# Editing a minibinder along the strand edge of a DUF370 protein

L17 of the target sits on an exposed strand, where it offers a binder both a backbone to hydrogen-bond with and a greasy side chain to lean against. It belongs to a DUF370 domain-containing protein from Schwartzia succinivorans.

Target sequence: MFLHIGGDYSVAFADILSIHDYEKTVKNAANRDFLEKRRESIIDISDSEPKSIIVTPDKLYISAISTLTLKGRMEKWMK

The starting design was a 68-residue minibinder: SNGERIKKLLEELIELTKYYNKYKDKMSKKERKKLIRKKIKIAEEMEKIDPEVLNVAKYNLRKLLKEQ

Predicted starting complex, target first:
């Protein structure tokens, strides 16, 4: 099962660890440091205002799709 | 701070997941269950600190634990 996270990108649900609000994350210095250390693993697929960060073991995806919208997509899958 | 706590827990979850994925086929059932439960505890701690984090790993790990 795959979660659509924007554009033509989908990520397997089994690979997803957590999904975070983008604005809340970048407001915090420790979270900015987390992102900076992993900048080579970031795939920015936000073609508009970034709204979420999808964390997998190997990649971090920046998406223009809100955490609320992504939660709704995952709840359908988990039913 | 809560940001620092979330960062530390997320880093731990990432590293433990990489370790599990690399070595799971060489682990006993007991060892796999132990690591899965440890990951669930990390995910639960992150949720306590910031309930707005979508803790997808917890759901997947609980399902995986039942399958062991």
């Amino acid at each position: 099962m795959f979660l659509h996270i924007g554009g033509d990108y989908s990520v397997a649900f089994a690979d997803i660890l957590s999904i975070h609000d983008y604005e809340k994350t970048v407001k915090n210095a420790a979270n900015r440091d987390f992102l900076e250390k992993r900048r080579e693993s970031i795939i920015d697929i936000s073609d508009s205002e970034p709204k979420s960060i999808i964390v997998t073991p190997d990649k971090l995806y920046i998406s223009a799709i809100s955490t609320l919208t992504l939660k709704g997509r995952m709840e359908k899958w988990m039913k | 701070s809560n940001g620092e706590r979330i960062k530390k827990l997320l880093e731990e979850l990432i590293e433990l997941t990489k370790y599990y994925n690399k070595y799971k086929d060489k682990m006993s059932k007991k060892e796999r269950k132990k690591l899965i439960r440890k990951k669930i505890k990390i995910a639960e701690e992150m949720e306590k600190i910031d309930p707005e984090v979508l803790n997808v790993a917890k759901y997947n790990l609980r399902k995986l634990l039942k399958e062991q």

The binder's first helix lay across the target's F34, V55 and P57. A loop and the start of its third helix followed the target's strand at L17 and I19, reaching the helix that carries M74, W77 and M78. All structures and changes in binding here were computed, not measured.

## E4L/I14Y

The first variant, E4L/I14Y, ranked far worse than the start. Both edits were in the first helix, where leucine 4 kept the glutamate's contact with target A30. Binder I14 had rested against target F34, V55 and P57. Tyrosine reached R38 and hydrogen-bonded to the P57 backbone but left V55, while binder K18 lost P57. The ring may have been too bulky, though E4L could share the blame.

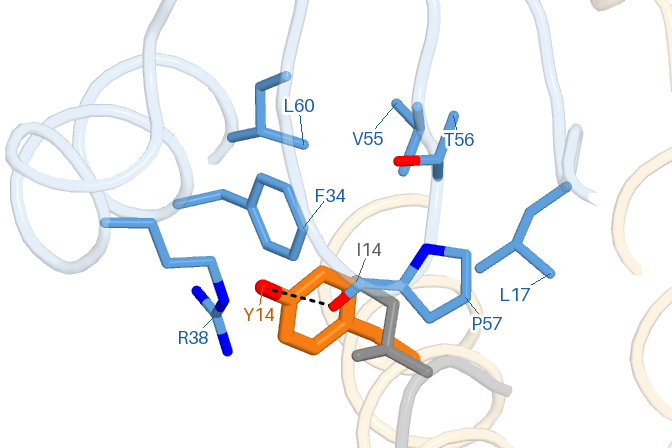
I14Y near target F34, R38, V55 and P57, with the old side chain gray, the new one orange and target residues blue. In every panel, a dashed line is a polar contact in that particular model; a bond that most other predictions lack is treated as absent in the text.

## E52L/A57G

E52L/A57G was predicted to weaken binding. In the loop, E52 gave up a salt bridge to target K24 for a leucine that only grazed the surface. In the third helix, glycine kept the backbone bond to target L17 and added one to I16, but lacked alanine's methyl group against L17. That loss, or glycine's flexibility, may have contributed.

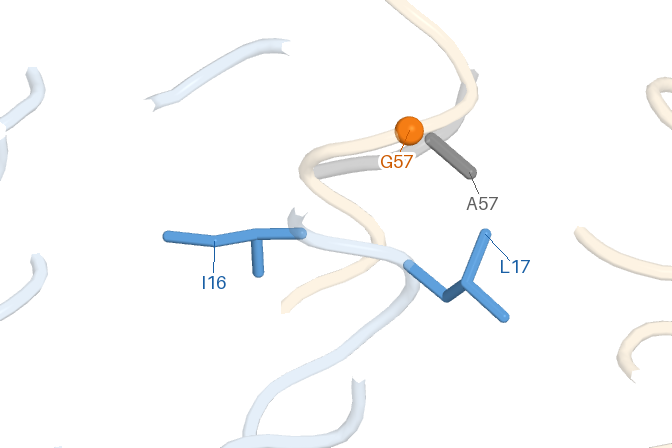
A57G beside target I16 and L17.

## G3P/I6L

G3P/I6L ranked better and became the best design so far. Near the start of the first helix, G3 had only brushed the target, whereas proline settled against its N28. Binder I6 had skimmed target H20 and N31, and leucine made no lasting contact. Farther away, binder N60 gained a hydrogen bond to target W77. Proline can suit a helix's first turn and leucine favors helices, so either might have steadied this end.

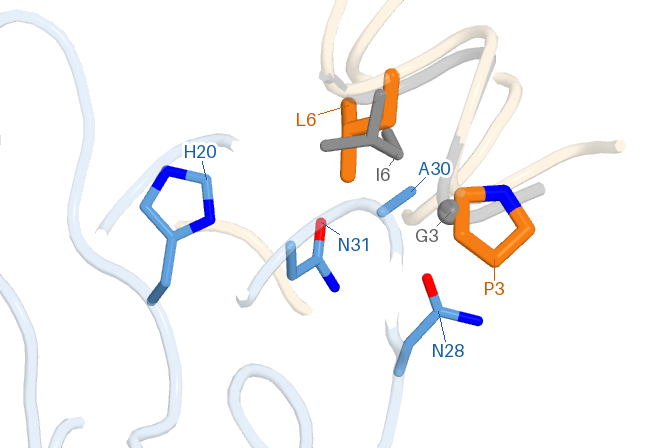
G3P and I6L near target H20, N28, A30 and N31.

## V56Y/Y59W

With G3P/I6L carried forward, V56Y/Y59W was expected to reduce affinity sharply. In the third helix, tyrosine 56 added target I19 and M78 to valine's contacts with I16 and M74. Tryptophan 59 kept target M78 but lost both the packing and the backbone hydrogen bond that Y59 had made with W77. Two enlarged side chains may have crowded this patch.

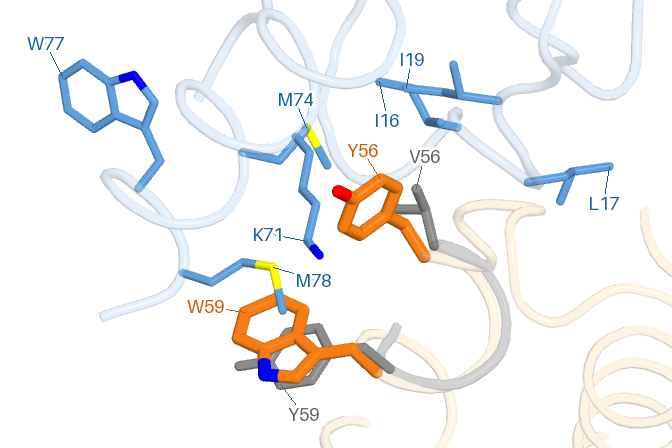
V56Y and Y59W among target I16, I19, M74, W77 and M78.

## L13A/I14V

The L13A/I14V variant was less likely to bind, by the model. Alanine 13 hardly reached target L17, which leucine had covered. Valine 14 kept target P57 and picked up L17, but lost F34 and V55. Shortening both side chains probably thinned the first helix's hydrophobic face.

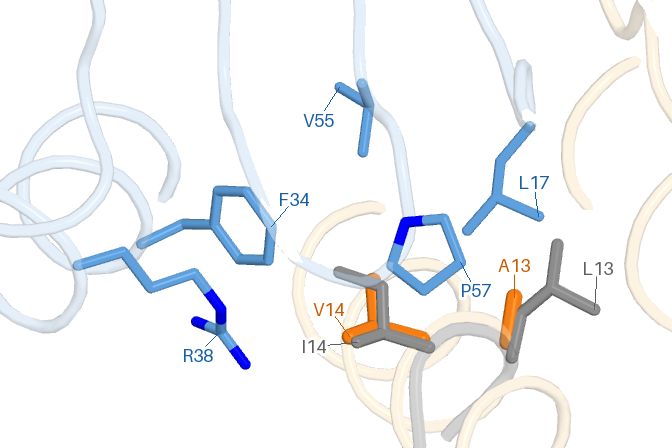
L13A and I14V facing target L17, F34, V55 and P57.

## K39R/D50A

K39R/D50A was predicted to strengthen binding, and both edits joined the best design so far. Position 39, in the second helix, had no stable target contact before or after. Alanine 50 removed a loop salt bridge to target K24, and binder E52 lost its bridge too. Meanwhile, binder L54 traded target T67 for M78, and N60 gained a bond to the target's I16 backbone. The loop may have settled differently, but the contacts do not clearly explain the gain.

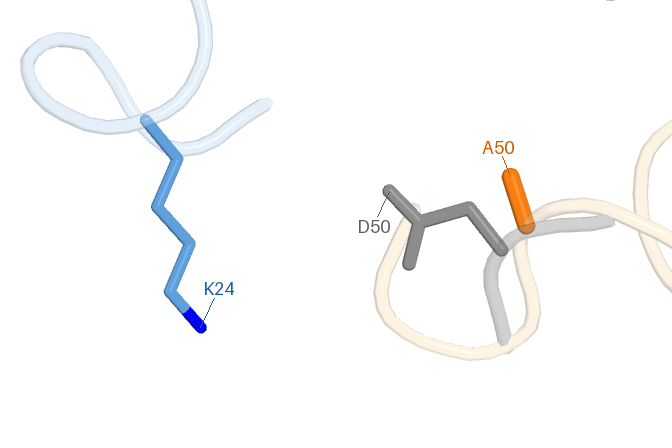
D50A beside target K24.

## A57L/N60S

Against that new baseline, A57L/N60S ranked worse. Leucine 57 still touched target L17, but the backbone bonds from binder positions 56 and 57 to that residue disappeared. N60 had hydrogen-bonded to target W77 and the backbones of F13 and I16. Serine made none of these bonds, probably because it was too short.

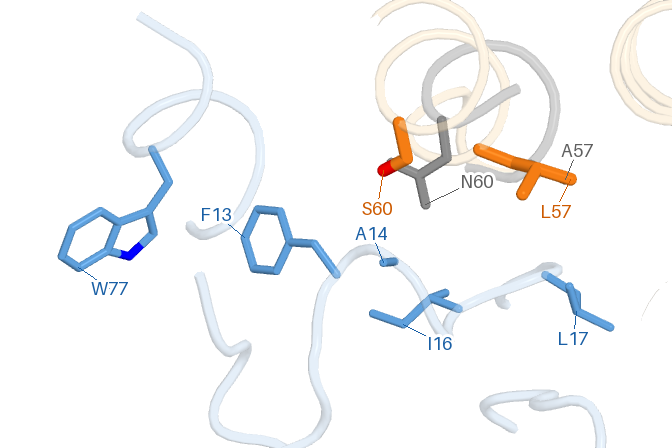
A57L and N60S near target F13, A14, I16, L17 and W77.

## V53H/V56S

V53H/V56S was predicted to be severely damaging. Histidine 53, in the loop, kept valine's contact with target H20 and added a hydrogen bond. Serine 56 bonded to the target backbone but no longer nestled against I16 and M74. The extra polar bonds apparently could not replace that hydrophobic contact.

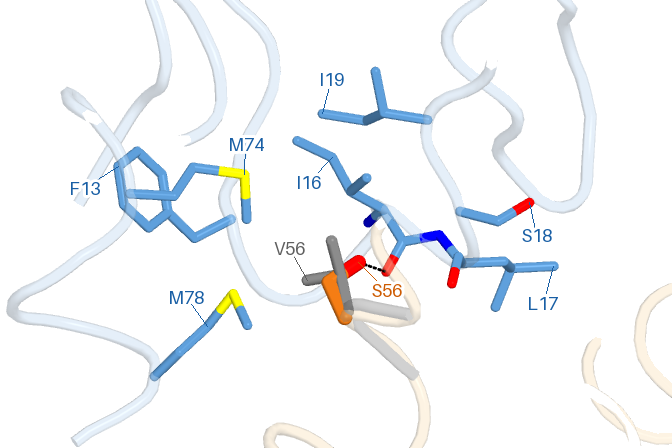
V56S beside target I16, L17 and M74.

## L54D/V56T

L54D/V56T also ranked far worse. Aspartate 54 retained the loop's backbone bond to target I19 but put a charge beside I19 and M74, where shedding water would probably be costly. Threonine 56, though shaped like valine, lost target M74 and the backbone bond to L17. Several hydrogen bonds from binder Y59 and N60 went as well.

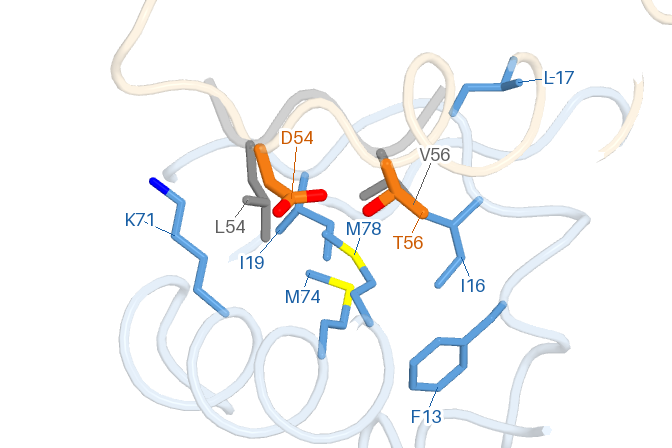
L54D and V56T near target I16, L17, I19, K71 and M74.

## L13W/T17Y

A large loss of affinity was expected for L13W/T17Y. Tryptophan 13 still met target L17, and tyrosine 17 still met P57. Their neighbors suffered, however: binder L10, I14 and K18 lost target V55, F34 and P57, respectively. The bigger rings may have propped the first helix away from the surface.

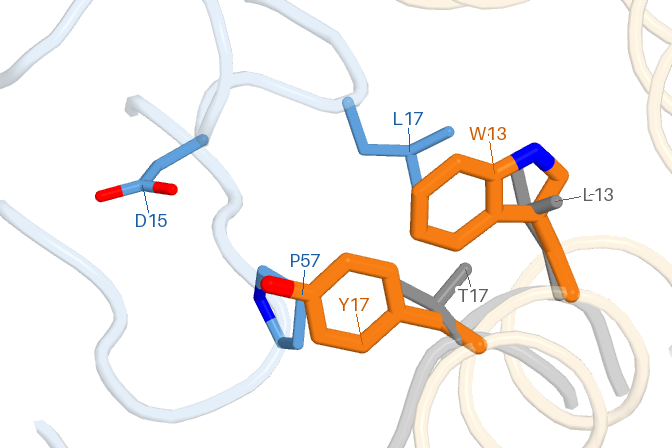
L13W and T17Y with target D15, L17 and P57.

## I14P/Y59F

I14P/Y59F was predicted to weaken binding. Proline 14 exchanged target F34 for L17, and binder E11 lost its salt bridge to target R38. Phenylalanine 59 stayed against target W77 and M78, without the hydroxyl that had bonded to W77's backbone. A proline in mid-helix tends to distort it, making that edit the likelier cause.

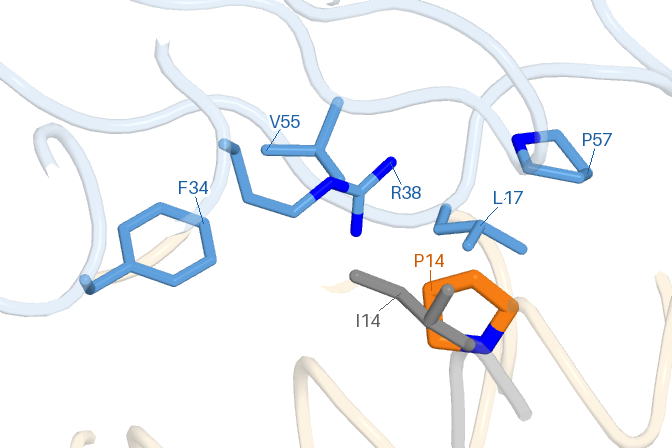
I14P near target L17, F34, R38 and P57.

## L54N/Y59F

L54N/Y59F was predicted to be tolerated, ranking about level with the best design so far, and was not carried forward. Asparagine 54 kept the backbone bond to target I19 while losing leucine's packing against I19, K71 and M78. Phenylalanine 59 again lacked the bond to target W77, but it and binder V56 and N60 all gained contact with target F13, which may have compensated.

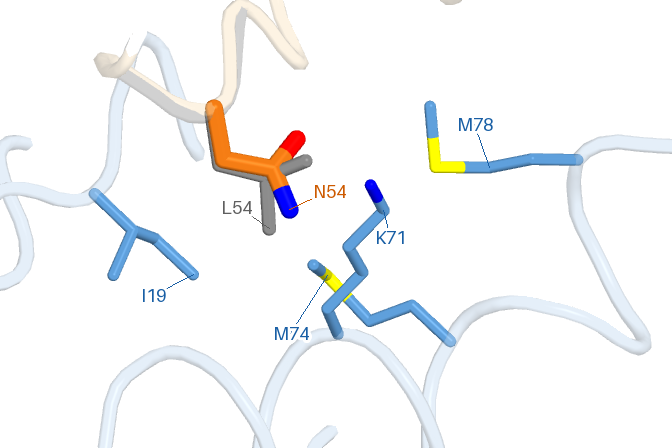
L54N beside target I19, K71, M74 and M78.

## P3T/N60L

By the model, P3T/N60L was much less likely to bind. Threonine 3 lost proline's contact with target N28, leucine 60 lost all of asparagine's contacts, and the binder shifted on the target. Leucine's side chain cannot hydrogen-bond, so a polar anchor may have been removed, although the two edits were not tested separately.

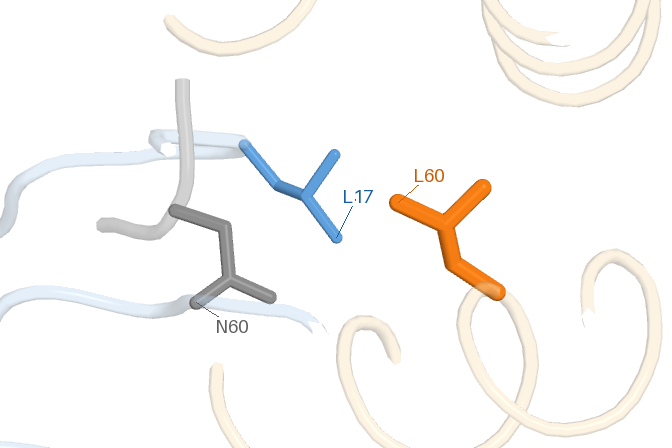
N60L near target L17, with the old binder laid onto the new pose.

## L10Y/K18G

L10Y/K18G ranked far below the best design so far. In the first helix, L10 had lain against target F34 and V55. Tyrosine kept F34 and hydrogen-bonded to S18 and H20, but left V55. Glycine 18 dropped lysine's contact with target P57 and may also have loosened the helix.

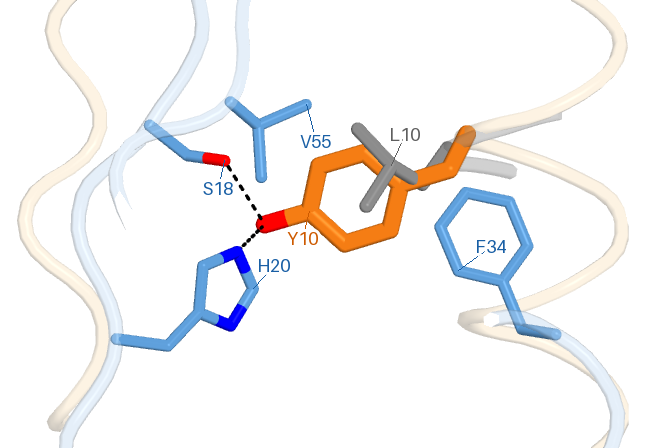
L10Y among target S18, H20, F34 and V55.

## L10I/K18E

At the same positions, L10I/K18E was expected to reduce affinity. Isoleucine held target F34 but not V55, and glutamate scarcely reached P57. The salt bridge from binder E11 to target R38 also vanished. Both replacements for L10 lost V55, suggesting that leucine's shape suited this spot.

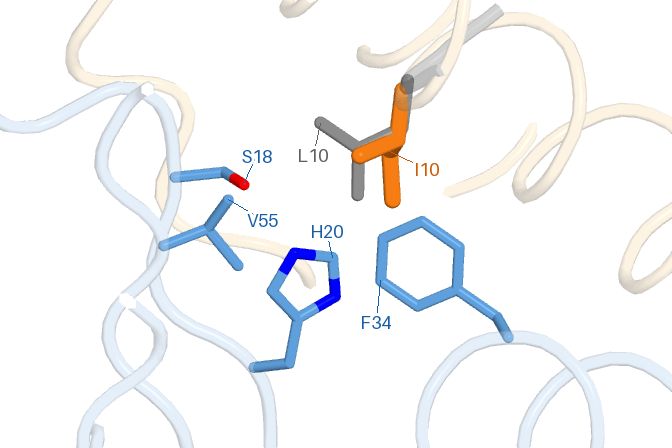
L10I among target S18, H20, F34 and V55.

## L54F/A57P

L54F/A57P was predicted to weaken binding greatly. Phenylalanine 54 added target M74 and E75 to leucine's contacts. Proline 57 stayed against target L17, but the backbone bonds from positions 56 and 57 were lost. Proline has no backbone amide hydrogen to donate, which probably disrupted pairing with the strand.

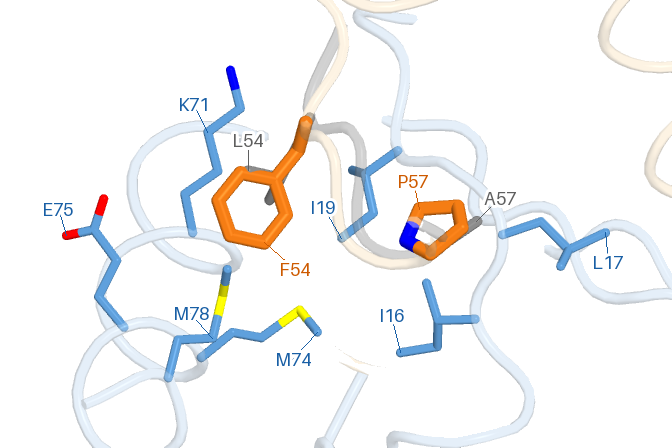
L54F and A57P near target L17, I19, M74, E75 and M78.

## V56I/A57K

V56I/A57K ranked far worse. Isoleucine 56 kept valine's contacts, and lysine 57 kept alanine's while adding a bond to the target's A14 backbone. Yet binder Y59 lost target W77, and L54 lost M78. Extra bulk may have displaced these neighbors, since the edited residues' own contacts do not explain so large a drop.

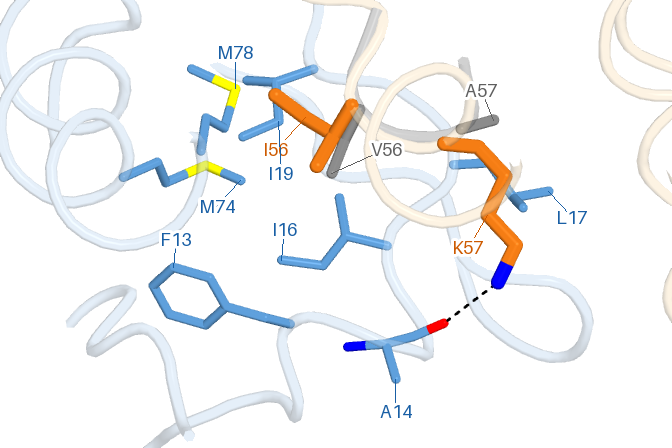
V56I and A57K beside target A14, I16, L17 and M74.

## What the predictions favor

The best design overall carried G3P/I6L/K39R/D50A and ranked better than the start, with a confidently predicted interface.

Final sequence: SNPERLKKLLEELIELTKYYNKYKDKMSKKERKKLIRKRIKIAEEMEKIAPEVLNVAKYNLRKLLKEQ

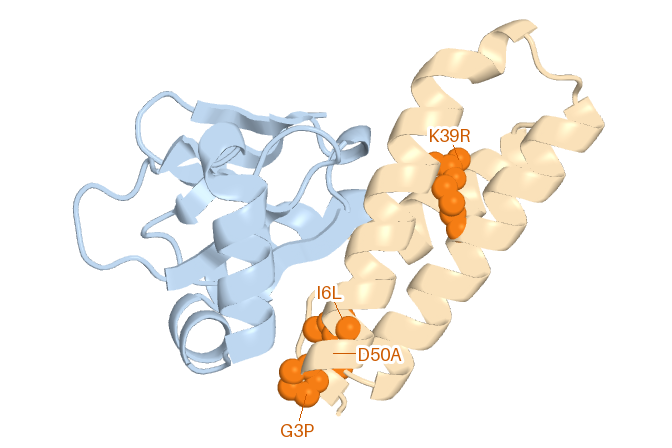
The final complex, with the target pale blue, the binder pale orange and side chains that differ from the start as orange spheres.

Because edits came in pairs, the preferences of single positions remain inferences. The predictions favor a binder whose backbone pairs with target I19 through position 54, and with L17 through 56 and 57. That stretch did best with a compact, hydrophobic V56 and a small A57, followed by an aromatic residue at 59 against target W77 and M78 and a hydrogen-bonding N60. Leucine suited 54, though asparagine was tolerated alongside Y59F.

On the first helix, they favor medium-sized aliphatic side chains, L10, L13 and I14, over target L17, F34, V55 and P57. Binder T17 and K18 flank P57, while K7 and E11 form salt bridges with target D33 and R38.

The predicted gains came from edits at or beyond the rim of the interface, and the salt bridges to target K24 were dispensable in one of those variants. Within the core, the predictions argue against larger rings, trimmed hydrophobic side chains, polar residues at 56, and proline at 14 or 57.